Target, an immunity MXAN-0049 domain-containing protein from Zoogloea: MADSSAAYYLLACYSPEEGDHAQYSYEPDDEERSWIIGQPFEAPPPVPVPVSVEPGEEGLVPELTDVPLPLMSRRLAACLSAAGVSNIDFYPARVTEQARGRSHDELLAFNLIGLVAAADLSRSTYSAPDGPLLSVDFDGLAIDPRKVGAADMFRLAESVNGIVVSRRVRQAILDAGITTLEFILPEDWVG

Starting design, a 65-residue minibinder: SIEDEVDKVIDVIKIYRHKFILGKIVIDKKTYNFFFHVYELYKRYKRKGNEKDLEKIVKKIRDHL

The two are predicted to dock like this:
């Protein structure tokens, strides 16, 4: 059995073979509010954050999704807290399944605080039409560990859809028995 | 080809996604959900090559039009 030796991984959560994740809809309460740029909110969003599943978009509840806003399962949130990850602001969410007339609170909305400009662009393959921050498109990422420092979980400043975890956090997630996440090697990441 | 047409749509989505992330545009709910769901499927397709993901992308594009 080959073990991964990477110091950092990009998180993904793809639908399993058994069925597709539900597709969520979200109407922002404030069009200027962003959940993905690593900034604490000036005022909290109204809670519970209203999320819906439109008819025909039903499916499995994901462990993690960044679309249309960042949501994660309560068990993943608890695992991250137990592992010492302290830079995530959580908000109750209410998911209403419109065709079924039901709601659940299995997911939390989250704001991962703090961007880390961890990319070594000279060793990465990328396109940056609007400059080197927030929305760089990667096809193979090199991470500079000196730029990460002690961070265990962060959004990549160069591409904010990239959620990076340390090897330690990956192991904590696996040890908790959460097997629904994919840990992508930076060199394999398409961001 | 179908992949070429998808790539063209993805290029447009990337432009709007970049502008949205930078705070330069406001996107309504339907457009936001379409852009971000299609883009996530595209990234998965490029990484794993699952043809079912390409089919889902095509369906979402068609349904949006």
């Amino acid at each position: 059995m080959a073990d991964s030796s990477a110091a950092y991984y990009l998180l993904a959560c793809y639908s399993p073979e058994e069925g597709d994740h539900a597709q969520y809809s979200y109407e922002p309460d404030d069009e200027e509010r962003s959940w993905i740029i690593g900034q604490p909110f000036e005022a909290p969003p109204p809670v519970p954050v209203p999320v819906s599943v439109e008819p025909g978009e039903e499916g499995l509840v994901p462990e993690l999704t960044d679309v249309p806003l960042p949501l994660m399962s309560r068990r993943l949130a608890a695992c991250l807290s137990a592992a010492g990850v302290s830079n995530i602001d959580f908000y109750p969410a209410r998911v209403t399944e419109q065709a079924r007339g039901r709601s659940h609170d299995e997911l939390l909305a989250f704001n991962l605080i703090g961007l880390v400009a961890a990319a070594d662009l000279s060793r990465s393959t990328y396109s940056a039409p609007d400059g080197p921050l927030l929305s760089v498109d990667f096809d193979g990422l090199a991470i500079d560990p000196r730029k990460v420092g002690a961070a265990d979980m962060f959004r990549l400043a160069e591409s904010v859809n990239g959620i990076v975890v340390s090897r330690r956090v990956r192991q904590a997630i696996l040890d908790a028995g959460i097997t629904t996440l994919e840990f992508i090697l930076p060199e394999d990441w398409v961001g | 080809s179908i992949e070429d047409e998808v790539d063209k749509v993805i290029d447009v989505i990337k432009i709007y996604r970049h502008k949205f992330i930078l705070g330069k545009i406001v996107i309504d709910k339907k457009t936001y959900n379409f852009f971000f769901h299609v883009y996530e499927l595209y990234k998965r397709y490029k990484r794993k090559g699952n043809e079912k993901d390409l089919e889902k992308i095509v369906k979402k594009i068609r349904d949006h039009l």

The binder's second helix lay along target residues Gln23 to Ser25, Val67 and Pro68, and reached Glu182 and Ile184. Its first helix met the target's Asp137 and Asn161. All structures and outcomes here were computed, and nothing was measured in a lab. Each variant was compared with the baseline, the best design up to that point.

## Variant 1

Per the model, Y32F+K43L moved binding downward. Binder Tyr32 had packed against target Pro68 and hydrogen-bonded to its backbone, while binder Lys43 had touched target Gly191. The variant could not be placed reliably, so the missing hydroxyl and the missing charge both remained suspects.

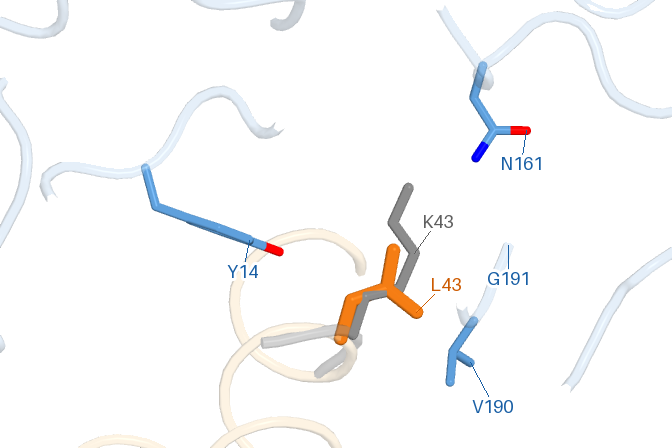
K43L near target Tyr14, Asn161, Val190 and Gly191, with the old side chain gray, the new one orange and target residues blue. Here and below, any dashes link polar atoms that lie close in one sampled model; the text goes by what most predictions agree on, which may be fewer bonds.

## Variant 2

Introduced into the baseline, L22H produced a predicted loss in binding. Leu22, in the first helix, had only grazed target Leu134, yet histidine left the model without a dependable pose. A polar ring may have been a poor neighbor for that hydrophobic side chain.

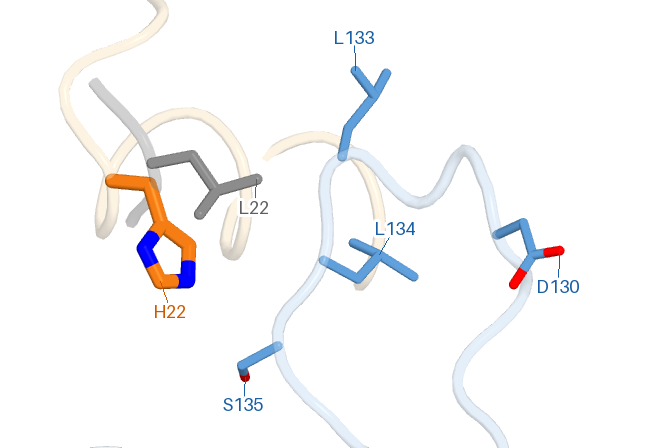
L22H beside target Asp130, Leu133, Leu134 and Ser135.

## Variant 3

With V26K+N50F, the binder's predicted affinity rose. Both edits sat in loops. Lys26 gave up valine's contact with target Glu31, while Phe50 packed against target Glu17 and Glu18, where asparagine had made no lasting contact. Binder Arg44 also gained backbone hydrogen bonds to that target loop. Better engagement there plausibly helped, though neither edit was tested alone. Both were carried forward.

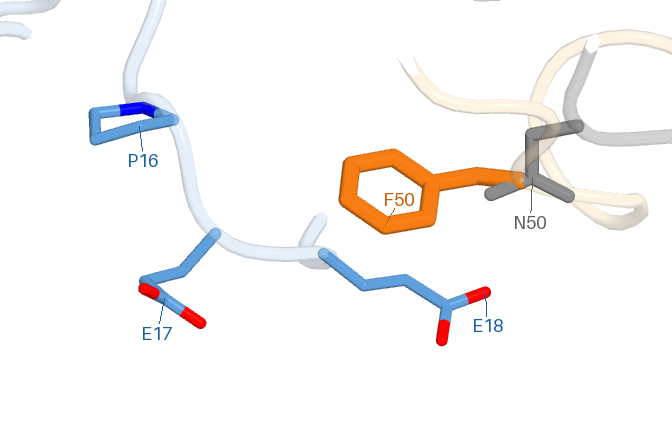
N50F beside target Pro16, Glu17 and Glu18.

## Variant 4

Modelled binding moved sharply downward after N33L+L41Y. In the second helix, Asn33 had rested against target Ser25, and Leu41 had no consistent partner on the target. No reliable pose emerged. Losing a polar interface group or crowding the binder's own fold could each have been responsible.

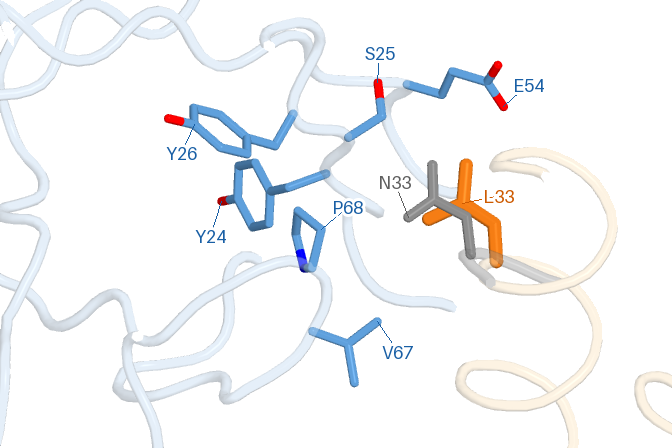
N33L near target Tyr24, Ser25, Tyr26, Val67 and Pro68.

## Variant 5

R17N produced a loss in predicted binding. Arg17, in the first helix, by now only brushed target Asn161, and asparagine did the same, so the local contacts did not explain the result. Elsewhere, binder His37 lost target Gln23 and binder Arg44 changed partners. Removing a positive charge near an acidic surface may have mattered.

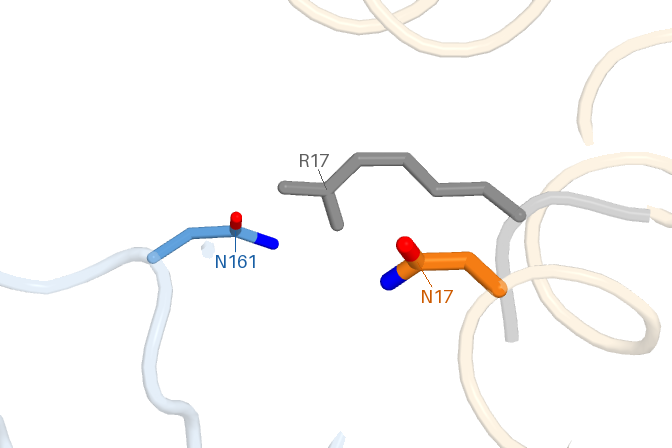
R17N beside target Asn161.

## Variant 6

When the binder carried L22F+F36D, its expected affinity fell. Phe22 touched target Val160 instead of Asp130 and Leu134. Asp36, in the second helix, still met target Val67, but put a charge against a nonpolar side chain, usually a costly pairing. Binder Tyr32 also lost its hold on target Pro68. Either edit could have contributed.

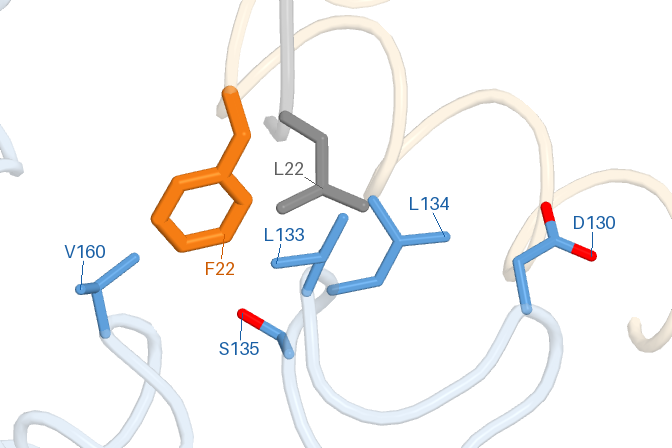
L22F among target Asp130, Leu133, Leu134, Ser135 and Val160.

## Variant 7

Per the model, I27L+K46R moved binding upward. Neither original residue had touched the target consistently. Leu27, in a loop, just reached target Pro28, while Arg46, in the second helix, formed a salt bridge with target Asp139 and packed against Val190. Arginine's broad charged tip suits a carboxylate, but the pose also shifted, so credit could not be assigned. Both edits joined the baseline.

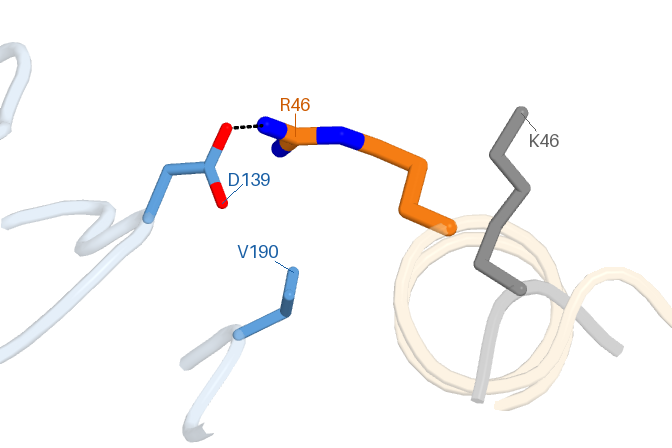
K46R beside target Asp139 and Val190.

## Variant 8

Introducing H37Q cost predicted binding. His37, in the middle of the second helix, had hydrogen-bonded to the backbone of target Tyr24 and packed against Val67. Glutamine kept that bond and added one to target Ser25, but lost the packing. The extra hydrogen bond apparently did not make up for the ring.

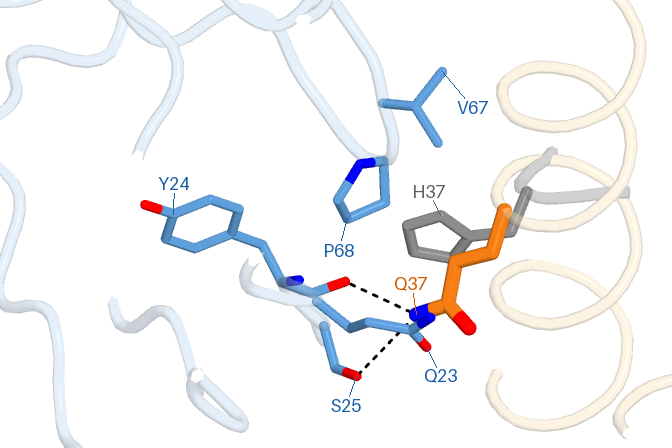
H37Q among target Gln23, Tyr24, Ser25, Val67 and Pro68.

## Variant 9

With F36L+R44L, computed affinity fell. Binder Phe36 had lightly touched target Val67, and binder Arg44 had met Ser15 and formed a salt bridge with Asp20. The binder now docked differently, with Leu36 against target Ile37 and Val160, and Leu44 against Asp66, Val67 and Asn161. Losing the salt bridge may have helped dislodge the earlier arrangement.

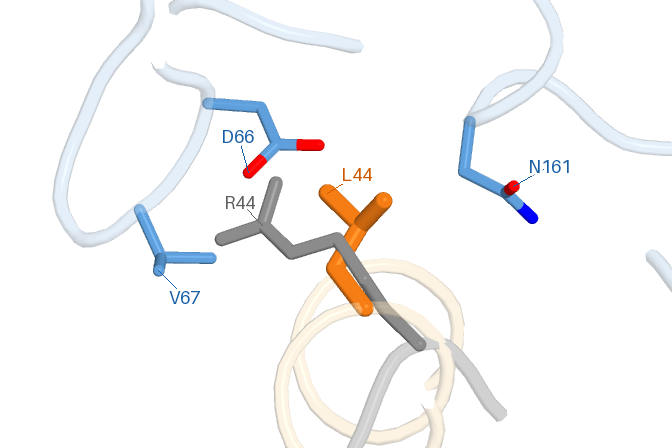
R44L near target Asp66, Val67 and Asn161, with the old binder laid onto the new pose.

## Variant 10

Predicted binding dropped steeply after I21S+R46D, and the model could not dock the variant with confidence. Ile21, in the first helix, had packed against target Ile36 and Val160, a hydrophobic patch that serine would cover poorly. Asp46 put a negative charge where arginine had paired with target Asp139. Both were plausible causes.

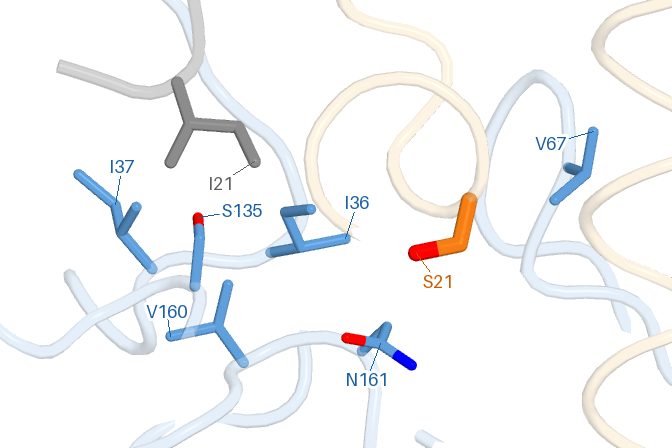
I21S near target Ile36, Ile37 and Val160, with the variant laid onto the earlier design's pose.

## Variant 11

Y39H produced a large gain in predicted binding. Tyr39, in the second helix, had hydrogen-bonded to target Asp137 and the Gly191 backbone, whereas histidine made no persistent target contact. The local contacts therefore did not explain the gain. The smaller ring may have let the binder settle better, since its His18 now packed against target Asp130 and its Leu22 moved from Pro132 to Leu134. The edit was kept.

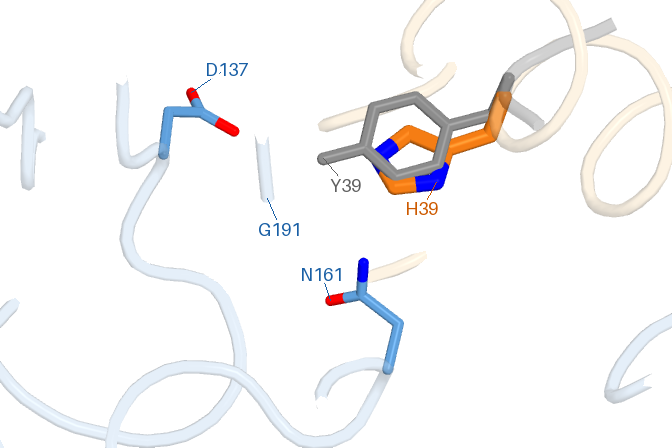
Y39H near target Asp137, Asn161 and Gly191.

## Variant 12

Carrying I21V+H37Q, the binder had much lower expected affinity. The shorter Val21 kept target Ile36 but no longer reached Leu134. Gln37 again gained a hydrogen bond to target Ser25 and lost Val67. Both helices thus gave up nonpolar packing, a likely reason for the decline.

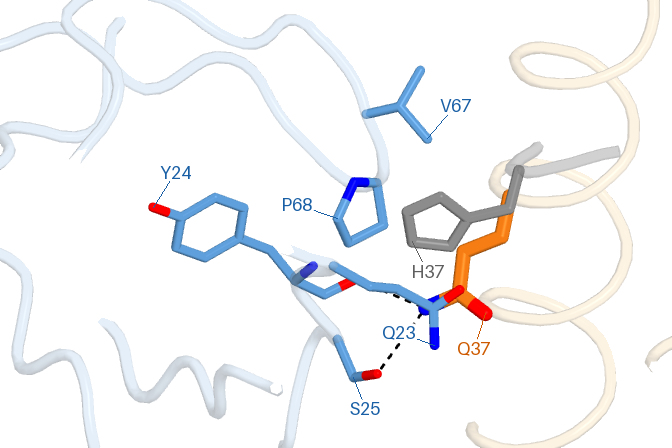
H37Q among target Gln23, Tyr24, Ser25, Val67 and Pro68.

## Variant 13

Per the model, H18F+H37Q moved binding downward. In the first helix, Phe18 kept histidine's packing against target Asp130 and Ser135 and added Leu134, but could not hydrogen-bond to Ser135. Binder Leu22 lost Leu134, and Gln37 once more lost target Val67. With glutamine already suspect, Phe18 could not be blamed.

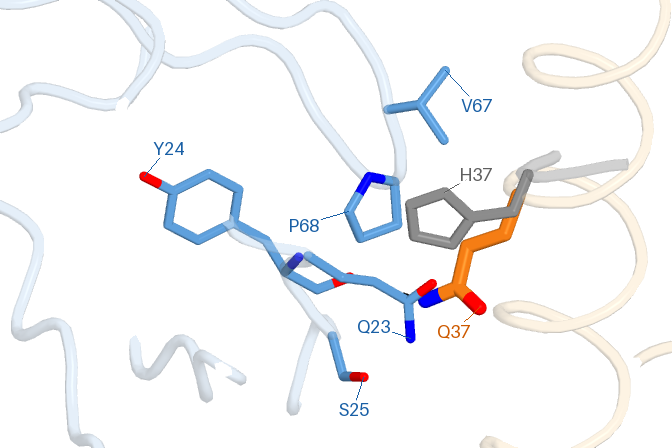
H37Q near target Gln23, Tyr24, Ser25, Val67 and Pro68.

## Variant 14

H37Q alone, in the current baseline, produced a large predicted loss. This time glutamine kept target Val67 and the Tyr24 backbone bond but lost Gln23, and binder Lys43 lost its salt bridge with target Asp137. In every variant carrying it, glutamine dropped one of histidine's packing contacts, suggesting that the flat ring fitted this spot better. The milder loss in variant 13 hinted that Phe18 had offset some of the cost.

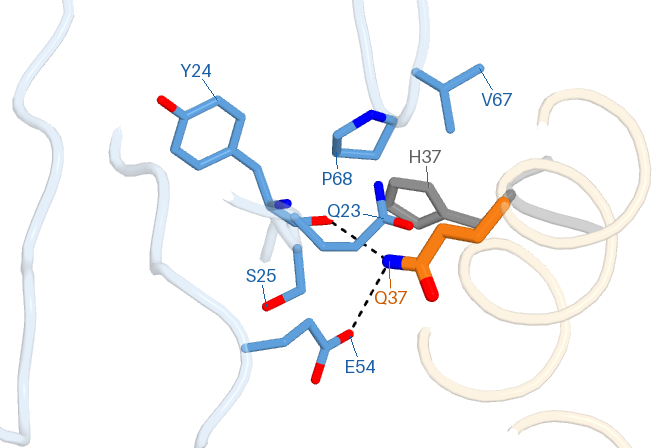
H37Q among target Gln23, Tyr24, Ser25, Glu54, Val67 and Pro68.

## Variant 15

With I21W+R47W, modelled affinity fell sharply. Trp21 kept target Ile36 but traded Leu134 for Val160. Trp47, late in the second helix, packed against target Ala12, Tyr14, Glu182 and Ile184, but gave up arginine's salt bridge with Glu182 and its contact with Val190. The Lys43 bridge to target Asp137 also disappeared. Added bulk seemed a poor substitute for charge pairing, though the edits were not separated.

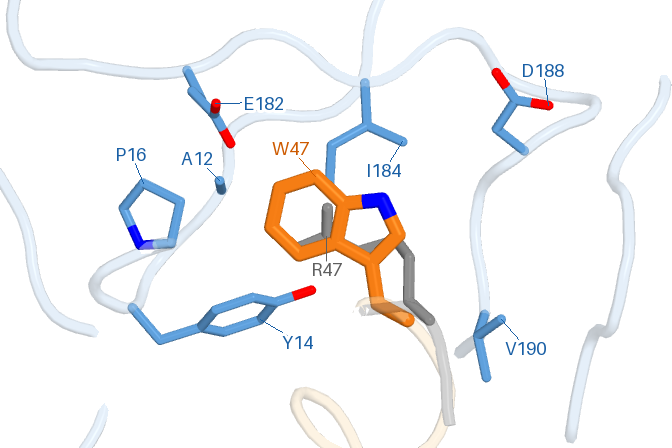
R47W among target Ala12, Tyr14, Glu182, Ile184 and Val190.

## Variant 16

Predicted binding moved far downward after I21V+D53F, leaving no trustworthy pose. Binder Ile21 had spanned target Ile36 and Leu134, while Asp53, in the third helix, had no regular target contact. Valine may have underfilled the patch, or phenylalanine may have disturbed the binder itself.

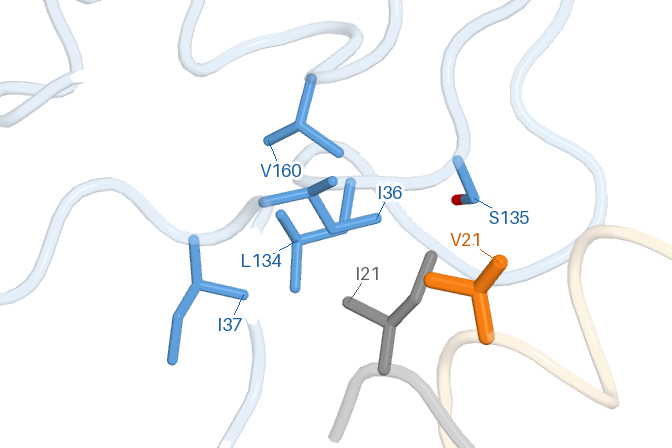
I21V near target Ile36, Ile37, Leu134, Ser135 and Val160.

## The resulting design

The best design was variant 11, carrying V26K+I27L+Y39H+K46R+N50F. It had a confidently modelled interface and was predicted to bind far better than the start.

Final sequence: SIEDEVDKVIDVIKIYRHKFILGKIKLDKKTYNFFFHVHELYKRYRRKGFEKDLEKIVKKIRDHL

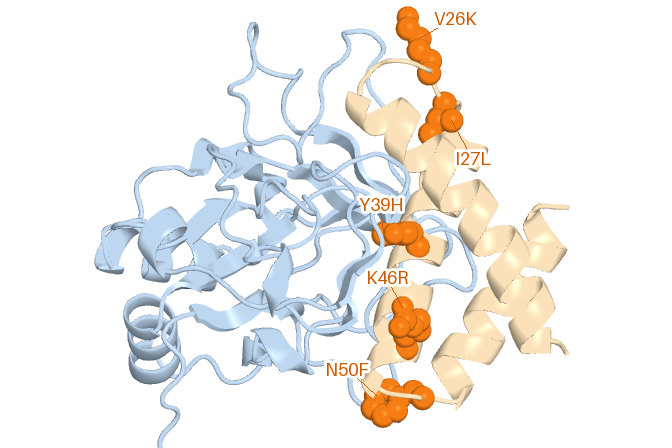
The final complex, with the target pale blue, the binder pale orange and side chains that differ from the start as orange spheres.

## What the predictions favored

At the center, the predictions favored histidine at binder position 37, packed against target Gln23 and Val67 and bonded to the Tyr24 backbone. Binder Tyr32, Asn33 and Phe36 extended this contact over target Ser25, Tyr26, Val67 and Pro68. On the first helix, aliphatic Ile21 and Leu22 covered target Ile36 and Leu134. Every variant altering these positions fared worse, though only 22 and 37 were edited alone.

Around that center, the favored design met acidic target residues with positive side chains: Lys14 and Lys43 at Asp137, Arg46 at Asp139, Arg47 and Lys48 at Glu182, and Lys56 at Asp20. It also placed aromatic Phe50 and Arg44 against the target loop around Ser15 to Glu17, and preferred histidine to tyrosine at position 39.

The clearest things to avoid were glutamine at 37, histidine at 22 and asparagine at 17. Paired edits also cautioned against resizing Ile21 or removing the positive charges at 43, 44, 46 and 47.